# Fitting a minibinder to a HicB antitoxin

The starting design is a 76-residue helical minibinder, and its target is a HicB family antitoxin from a type II toxin-antitoxin system of Leptospira. Every structure and binding outcome here comes from computation, not from experiment.

Target sequence: MSHSSSIIPIHAKEFFSNNNGKILSLPVLVYRISDDEDHLIYVEVLSYGILGSGRDFQEAVDDLIETLKLYIEKVSSTPKIISVTQSSDVKIEKYKELFFKEKLNASGDNSNSKNIDELKSIDPTKLQIAI

Starting design: PPLDFDVFTREQQIKLAFLIYQLTHIHYRHGAVSARAVLDESIADQDDPDLQAKLEAAREQILAYVQREVEELRRQ

A model of the two together, with the target as the first chain:
């Protein structure tokens, strides 16, 4: 029996990582969860399914940065992990819907699995939010 | 009842470990209500129906496991 929880999409954002001159575009979905009675804001990097949460957007972004640091440390110390799964097709489609309603930057690819080396190359302290 | 990892395939165990890590972080920072909401959304959004069914069956064991992890972190 499936659960009725669902996301309530708010914004499609794009973050940029600069690693040794290589610019990596990170699609970020901003959403709430219908069953979350705390009404938190979630910010999810769709390339890797890594999310932060907070009472407002800035708090959620700060949490995402911290979560990215911790996750990158964990996967870097775990040699058996050679790939990471991107966010679900539902979230990617919600991002695309919002993206076409907002300002455009080049984004996204069709791969369901991402190279773990790409994730490890992100410096979370240097992420830049596109306007 | 304890969470039984052996019902999951090796690939599913890796996904479960990441999910538990996320839930523990959310529970620690924001509490059990938000961790439950994220778990339920993750189950509803699961692309693999075999994994989805296993996660649904283990829902309460996962939440209990996360609760114990958070309690242990707070005793440090």
């Amino acid at each position: 029996m499936s659960h009725s929880s669902s996301i309530i999409p708010i914004h499609a954002k794009e973050f940029f990582s600069n690693n040794n001159g290589k610019i990596l575009s990170l699609p970020v979905l901003v959403y709430r969860i219908s069953d979350d009675e705390d009404h938190l804001i979630y910010v999810e990097v769709l390339s890797y399914g890594i999310l932060g949460s907070g009472r407002d957007f800035q708090e959620a972004v700060d949490d995402l940065i911290e979560t990215l640091k911790l996750y990158i440390e964990k996967v870097s110390s775990t040699p058996k992990i050679i790939s990471v799964t991107q966010s679900s097709d539902v979230k990617i489609e919600k991002y695309k819907e919002l993206f076409f309603k907002e300002k455009l930057n080049a984004s996204g690819d069709n791969s369901n699995s991402k190279n773990i080396d790409e994730l490890k190359s992100i410096d979370p302290t240097k992420l830049q939010i596109a306007i | 009842p304890p969470l039984d990892f052996d019902v999951f395939t090796r690939e599913q165990q890796i996904k479960l470990a990441f999910l538990i890590y996320q839930l523990t972080h959310i529970h620690y920072r924001h509490g059990a209500v938000s961790a439950r909401a994220v778990l339920d959304e993750s189950i509803a959004d699961q692309d693999d129906p075999d994994l989805q069914a296993k996660l649904e069956a283990a829902r309460e064991q996962i939440l209990a496991y996360v609760q114990r992890e958070v309690e242990e972190l707070r005793r440090q």

On the binder's first helix, Phe18 and Tyr21 rest on target Tyr71 and Leu70, while His25 and Arg29 make polar contacts with target Asp63. On the second, Val33, Ser34 and Ala37 meet the target's acidic loop around Asp36, and Glu41 forms a salt bridge with target Lys91.

Each trial makes swaps in the best design so far, called the template.

## Trial 1: Q22E+E41R

Problem: Is Q22E+E41R worth synthesizing for tighter binding?

Solution: No, it is predicted to bind worse. In the template, Gln22 grazes target Gly49, Ile50 and Leu51, and Glu41 lies on target Ile7 and Ile33. Arginine at 41 could repel target Lys91, but the variant cannot be placed reliably, and either swap may be responsible.

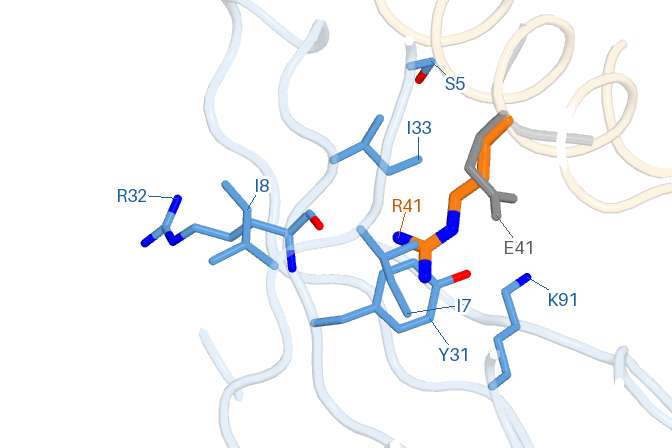
E41R laid onto the earlier pose, with the old side chain gray, the new one orange, and target residues including Ile7, Ile33 and Lys91 blue. In every panel, a dashed line is a polar contact in that particular model; the text follows the consensus of the predictions, so the two can differ.

## Trial 2: A37L+D40H

Problem: Will the target be bound less tightly after A37L+D40H?

Solution: Yes, the prediction is less tightly. Ala37 sits against target Asp36, and Asp40 skims target His3 and Ser5. Larger side chains may crowd this part of the second helix, though there is no dependable pose to confirm it.

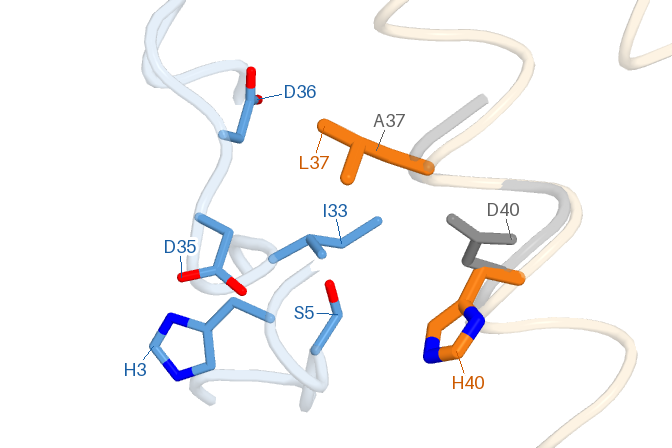
A37L+D40H near target His3, Ser5, Asp35 and Asp36.

## Trial 3: Y21E

Problem: What does Y21E do to binding?

Solution: It leaves predicted binding about the same, so Tyr21 stays. Glutamate gives up the ring's contact with target Leu70, lies against target Tyr71 and forms a salt bridge with target Lys74. Ile14, Phe18 and Gln22 also gain contacts, so the gains plausibly offset the lost ring.

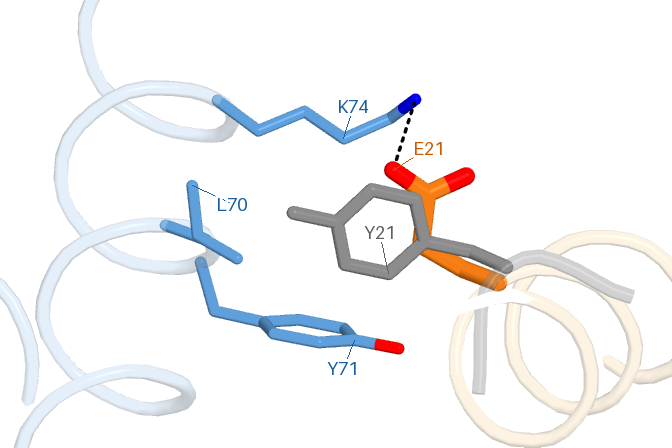
Y21E beside target Leu70, Tyr71 and Lys74.

## Trial 4: I26W+A44T

Problem: Would I26W+A44T bind less well than the template?

Solution: Yes, it is expected to bind less well. Ile26, on the first helix, only brushes target Leu51, as Ala44 on the second does target His3 and Ser5. Light contact need not mean room for a bigger residue, but the variant's placement is too uncertain to show a clash.

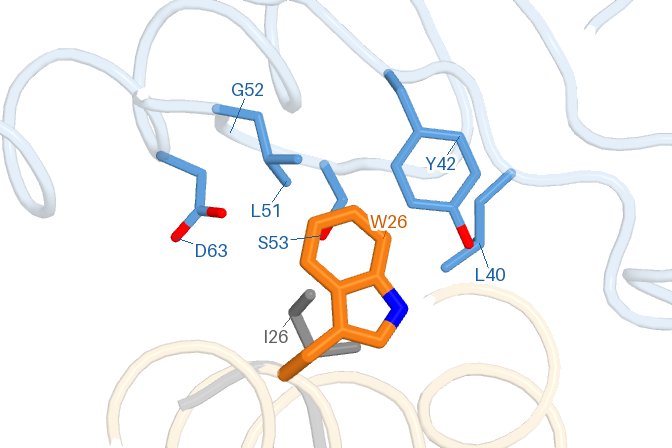
I26W laid onto the earlier pose, near target Leu40, Tyr42 and Leu51.

## Trial 5: F18M+A37I

Problem: Does F18M+A37I bind more tightly or more loosely than the template?

Solution: More loosely, by prediction, and no trustworthy pose emerges. Methionine removes the aromatic ring that lay on target Tyr71, while isoleucine adds branched bulk where Ala37 met target Asp36. Either could spoil the fit.

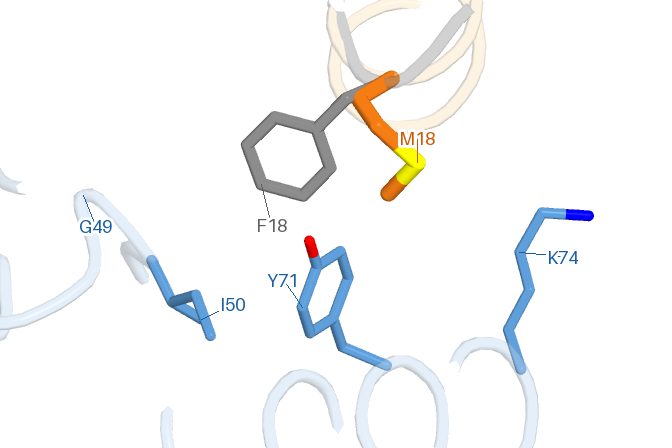
F18M laid onto the earlier pose, near target Gly49, Ile50 and Tyr71.

## Trial 6: V33G+E41N

Problem: Is V33G+E41N worth making if the goal is tighter binding?

Solution: Yes, it is predicted to bind better and becomes the template. Val33 leaned on target Glu37 and Asp38, whereas glycine hardly reaches the latter. Asn41 loses the salt bridge but keeps touching target Ile33, and its backbone hydrogen-bonds to target Ser5. The first helix gains packing too, suggesting that smaller residues let the whole binder settle differently.

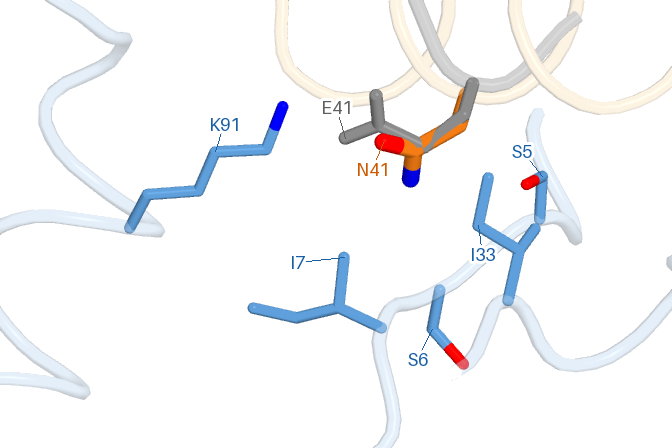
E41N among target Ser5, Ile7, Ile33 and Lys91.

## Trial 7: A37M+Q52Y

Problem: Will A37M+Q52Y loosen the hold on the target?

Solution: Yes, predicted binding is far weaker, with no reliable pose. The swaps enlarge Ala37, next to target Asp36, and Gln52, which touches target His3 from the third helix. Another loss with a larger residue at 37 suggests tight space there, though each came with a second swap.

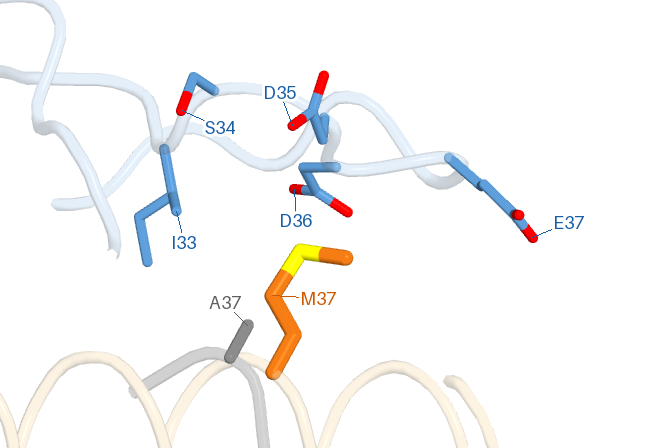
A37M beside target Asp35, Asp36 and Glu37.

## Trial 8: N41F

Problem: How does N41F affect binding?

Solution: It impairs modelled binding. The ring touches target Ser5, Ser6, Ile7 and Lys91, but the backbone hydrogen bond disappears. Arg29, Ala44 and Asp45 lose packing as well, so accommodating the ring may displace other parts of the binder.

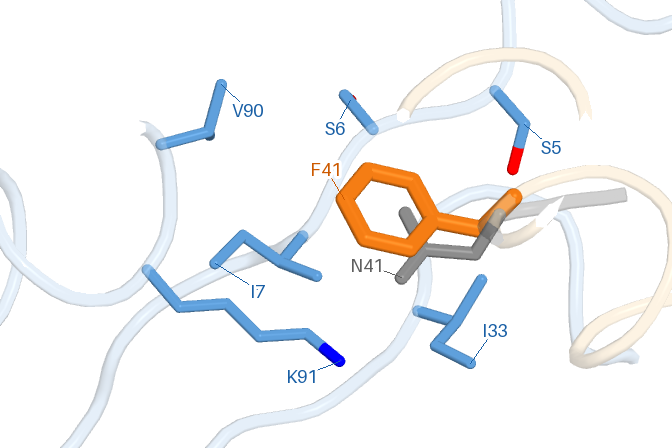
N41F among target Ser5, Ser6, Ile7 and Lys91.

## Trial 9: A17N

Problem: Would A17N bind less well than the template?

Solution: No, it is predicted to bind better, and the swap is kept. Ala17, on the first helix, had no consistent partner. Asparagine reaches the backbone of target Ile81 and hydrogen-bonds to it, which probably helps secure that loop against the helix.

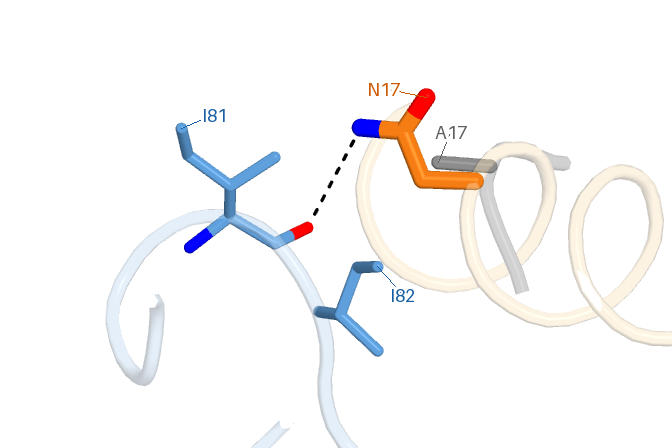
A17N beside target Ile81 and Ile82.

## Trial 10: D40Q

Problem: Does D40Q make binding tighter or looser?

Solution: Looser, in the computed outcome. Glutamine removes a negative charge close to target Asp35 and hydrogen-bonds to that residue, which looks favorable. However, Ile43 and Ala44 lose their contacts with target Ser2 and Ser5, and that may outweigh the local gain.

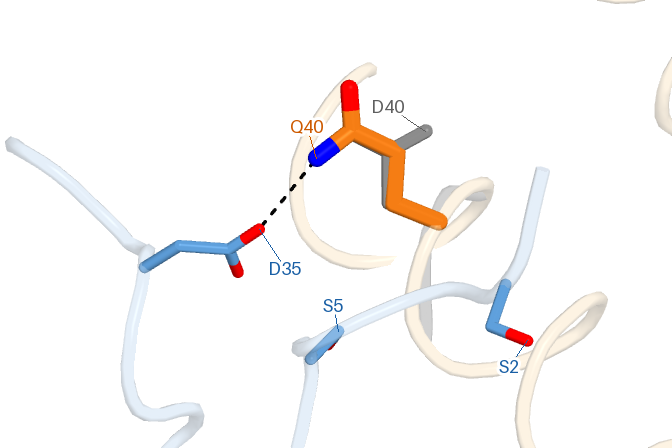
D40Q near target Ser2, Ser5 and Asp35.

## Trial 11: Y21F

Problem: Is Y21F worth synthesizing for a tighter grip?

Solution: Likely yes: predicted binding improves, and this becomes the template. Tyr21 was touching target Tyr71 and Lys74, and phenylalanine adds target Leu70. Dropping the hydroxyl may seat the ring better on these side chains. Elsewhere, His25 gains a contact with target Glu66, while Gln22 loses packing and Asn41 its backbone hydrogen bond.

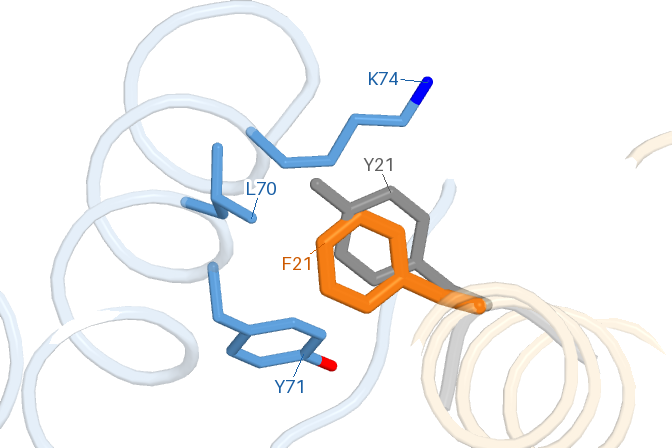
Y21F beside target Leu70, Tyr71 and Lys74.

## Trial 12: F21L+D40E

Problem: Will the target be held less tightly after F21L+D40E?

Solution: Yes, a weaker hold is expected. Leucine keeps the ring's partners and adds target Ile82. Glu40 loses the contact that Asp40 made with target Ser2, and His25 and Arg29 both let go of target Glu66. Those losses may explain the result, but they cannot be assigned to one swap.

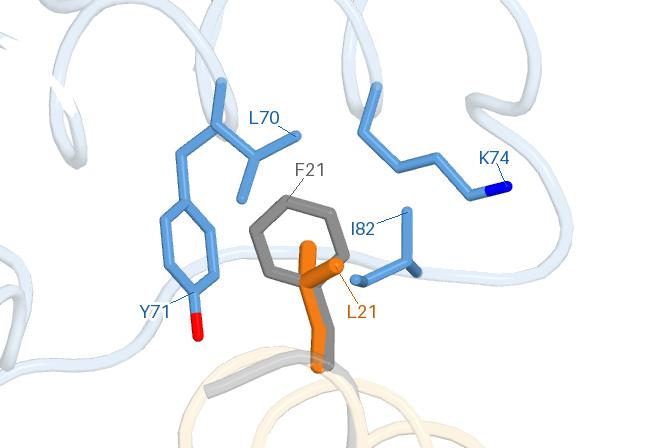
F21L among target Leu70, Tyr71, Lys74 and Ile82.

## Trial 13: N41E

Problem: What does N41E do to binding?

Solution: It weakens predicted binding. Restoring glutamate recovers the contact with target Ile7 and the salt bridge to target Lys91, but His25 and Ala44 lose packing. Tested alone, asparagine beats both glutamate and phenylalanine, perhaps because its shorter side chain lets Ala44 stay against target Ser5.

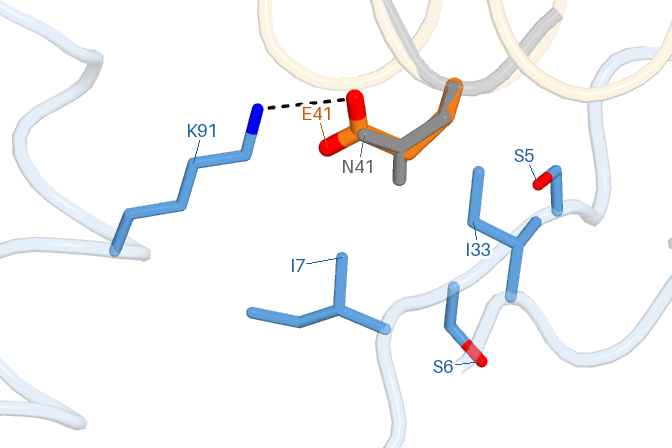
N41E among target Ser5, Ile7, Ile33 and Lys91.

## Trial 14: I14G+K15Q

Problem: Would I14G+K15Q bind less well than the template?

Solution: No, it is predicted to bind far better, and both swaps are kept. Ile14 rested on target Ile81, Ile82 and Ser83, whereas glycine makes a backbone-to-backbone hydrogen bond with that serine. Gln15 touches target Thr85, where Lys15 had no steady partner.

Asn17 and Phe18 gain packing on the same loop, although His30 and Glu56 lose contacts elsewhere. Removing a side chain may let the loop come closer to the first helix, but the credit belongs to the pair.

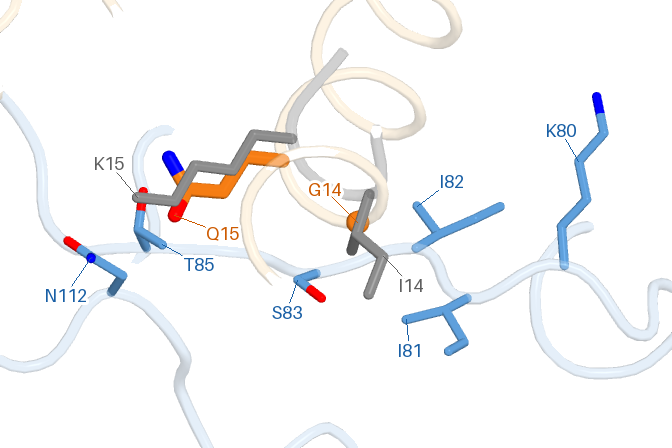
I14G+K15Q beside target Ile81, Ile82, Ser83 and Thr85.

## Trial 15: D45I+Q52V

Problem: Does D45I+Q52V bind more tightly or more loosely than the template?

Solution: Far more loosely, by prediction. Ile45 adds target Ser88 and Lys91 to the existing contact with target Val90, but Val52 loses touch with target His3. Gln15, Asn17 and Phe18 also lose packing on the loop around target Ser83, which suggests that the pair shifts the whole binder.

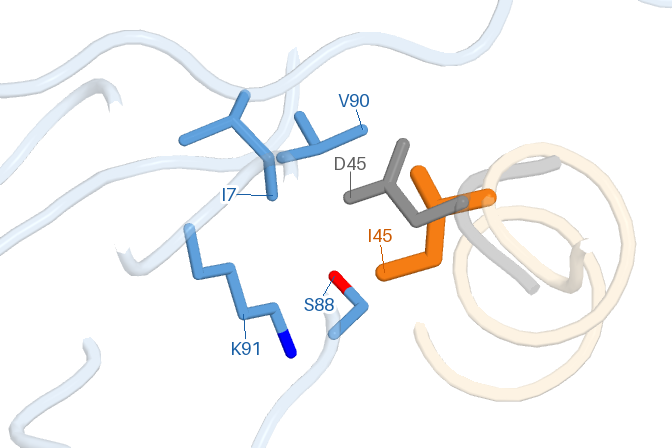
D45I near target Ser88, Val90 and Lys91.

## Trial 16: Q15M

Problem: Is Q15M worth making for tighter binding?

Solution: Probably not, since predicted binding is about the same, and Gln15 stays. Methionine lies on target Thr85 as glutamine does, so this contact does not seem to need an amide.

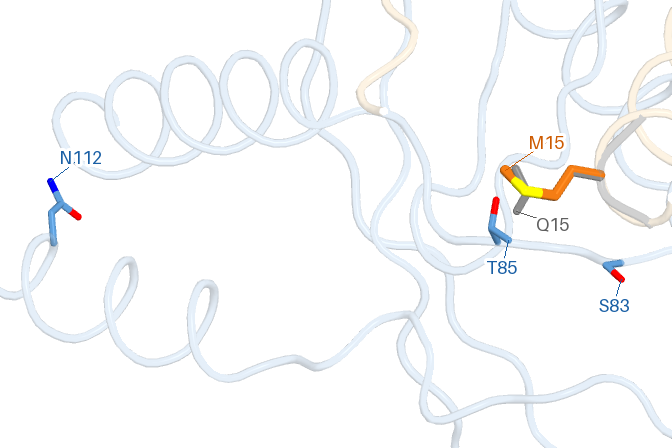
Q15M near target Ser83, Thr85 and Asn112.

## Trial 17: D45H

Problem: Will the target be bound less tightly after D45H?

Solution: No, about equally tightly in the prediction, and Asp45 stays. Histidine keeps the contact with target Val90, while the hydrogen bond to target Ser5 moves from Asn41's backbone to its side chain. A negative charge at 45 appears dispensable.

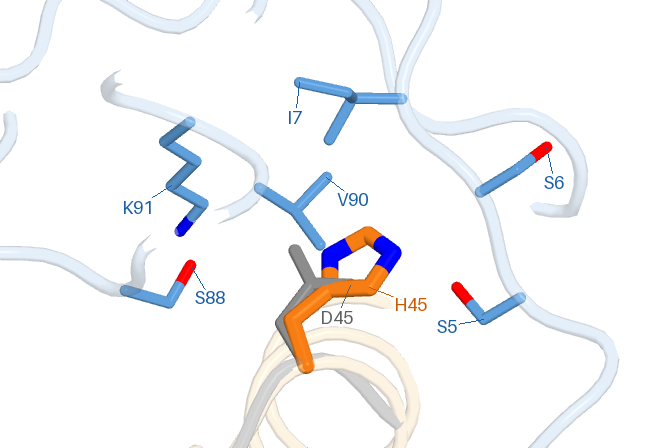
D45H near target Ser88, Val90 and Lys91.

## What this target wants

The best design comes from trial 14. It carries I14G+K15Q+A17N+Y21F+V33G+E41N and is predicted to bind far better than the start.

Final design: PPLDFDVFTREQQGQLNFLIFQLTHIHYRHGAGSARAVLDNSIADQDDPDLQAKLEAAREQILAYVQREVEELRRQ

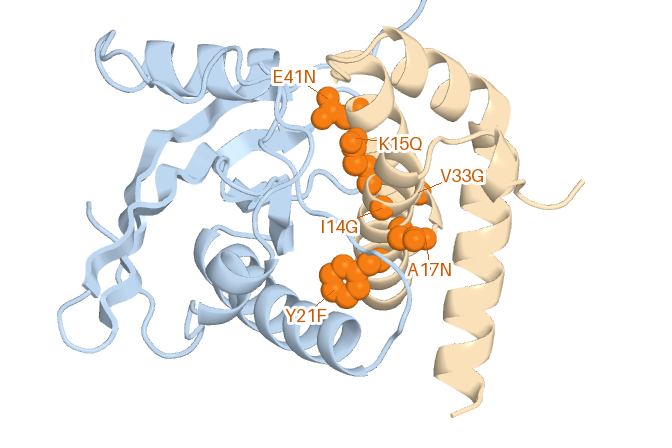
The final complex, with the target pale blue, the binder pale orange and the side chains that differ from the start as orange spheres.

The predictions favor a first helix that fits closely against the target loop from Lys80 to Thr85. Gly14 and Asn17 hydrogen-bond to its backbone, and either glutamine or methionine serves at 15. Phe18 and Phe21 supply the hydrophobic packing around target Tyr71. At 21, phenylalanine is preferred to tyrosine, which glutamate roughly matches. Gln22, His25, Arg29 and His30 add polar contacts, notably with target Asp63, although none is tested alone.

Along the second helix, the predictions favor compact residues: Gly33, Ala37, Asp40, Asn41 and Ala44. Single swaps support aspartate at 40 and asparagine at 41, while the rest depend on paired swaps. Position 45 accepts aspartate or histidine, and Gln52 on the third helix seems best left against target His3.

The predictions discourage extra bulk at 26, 37, 41 and 44, most directly at 41. They also warn against gaining a salt bridge or relieving a charge repulsion at the expense of neighboring packing.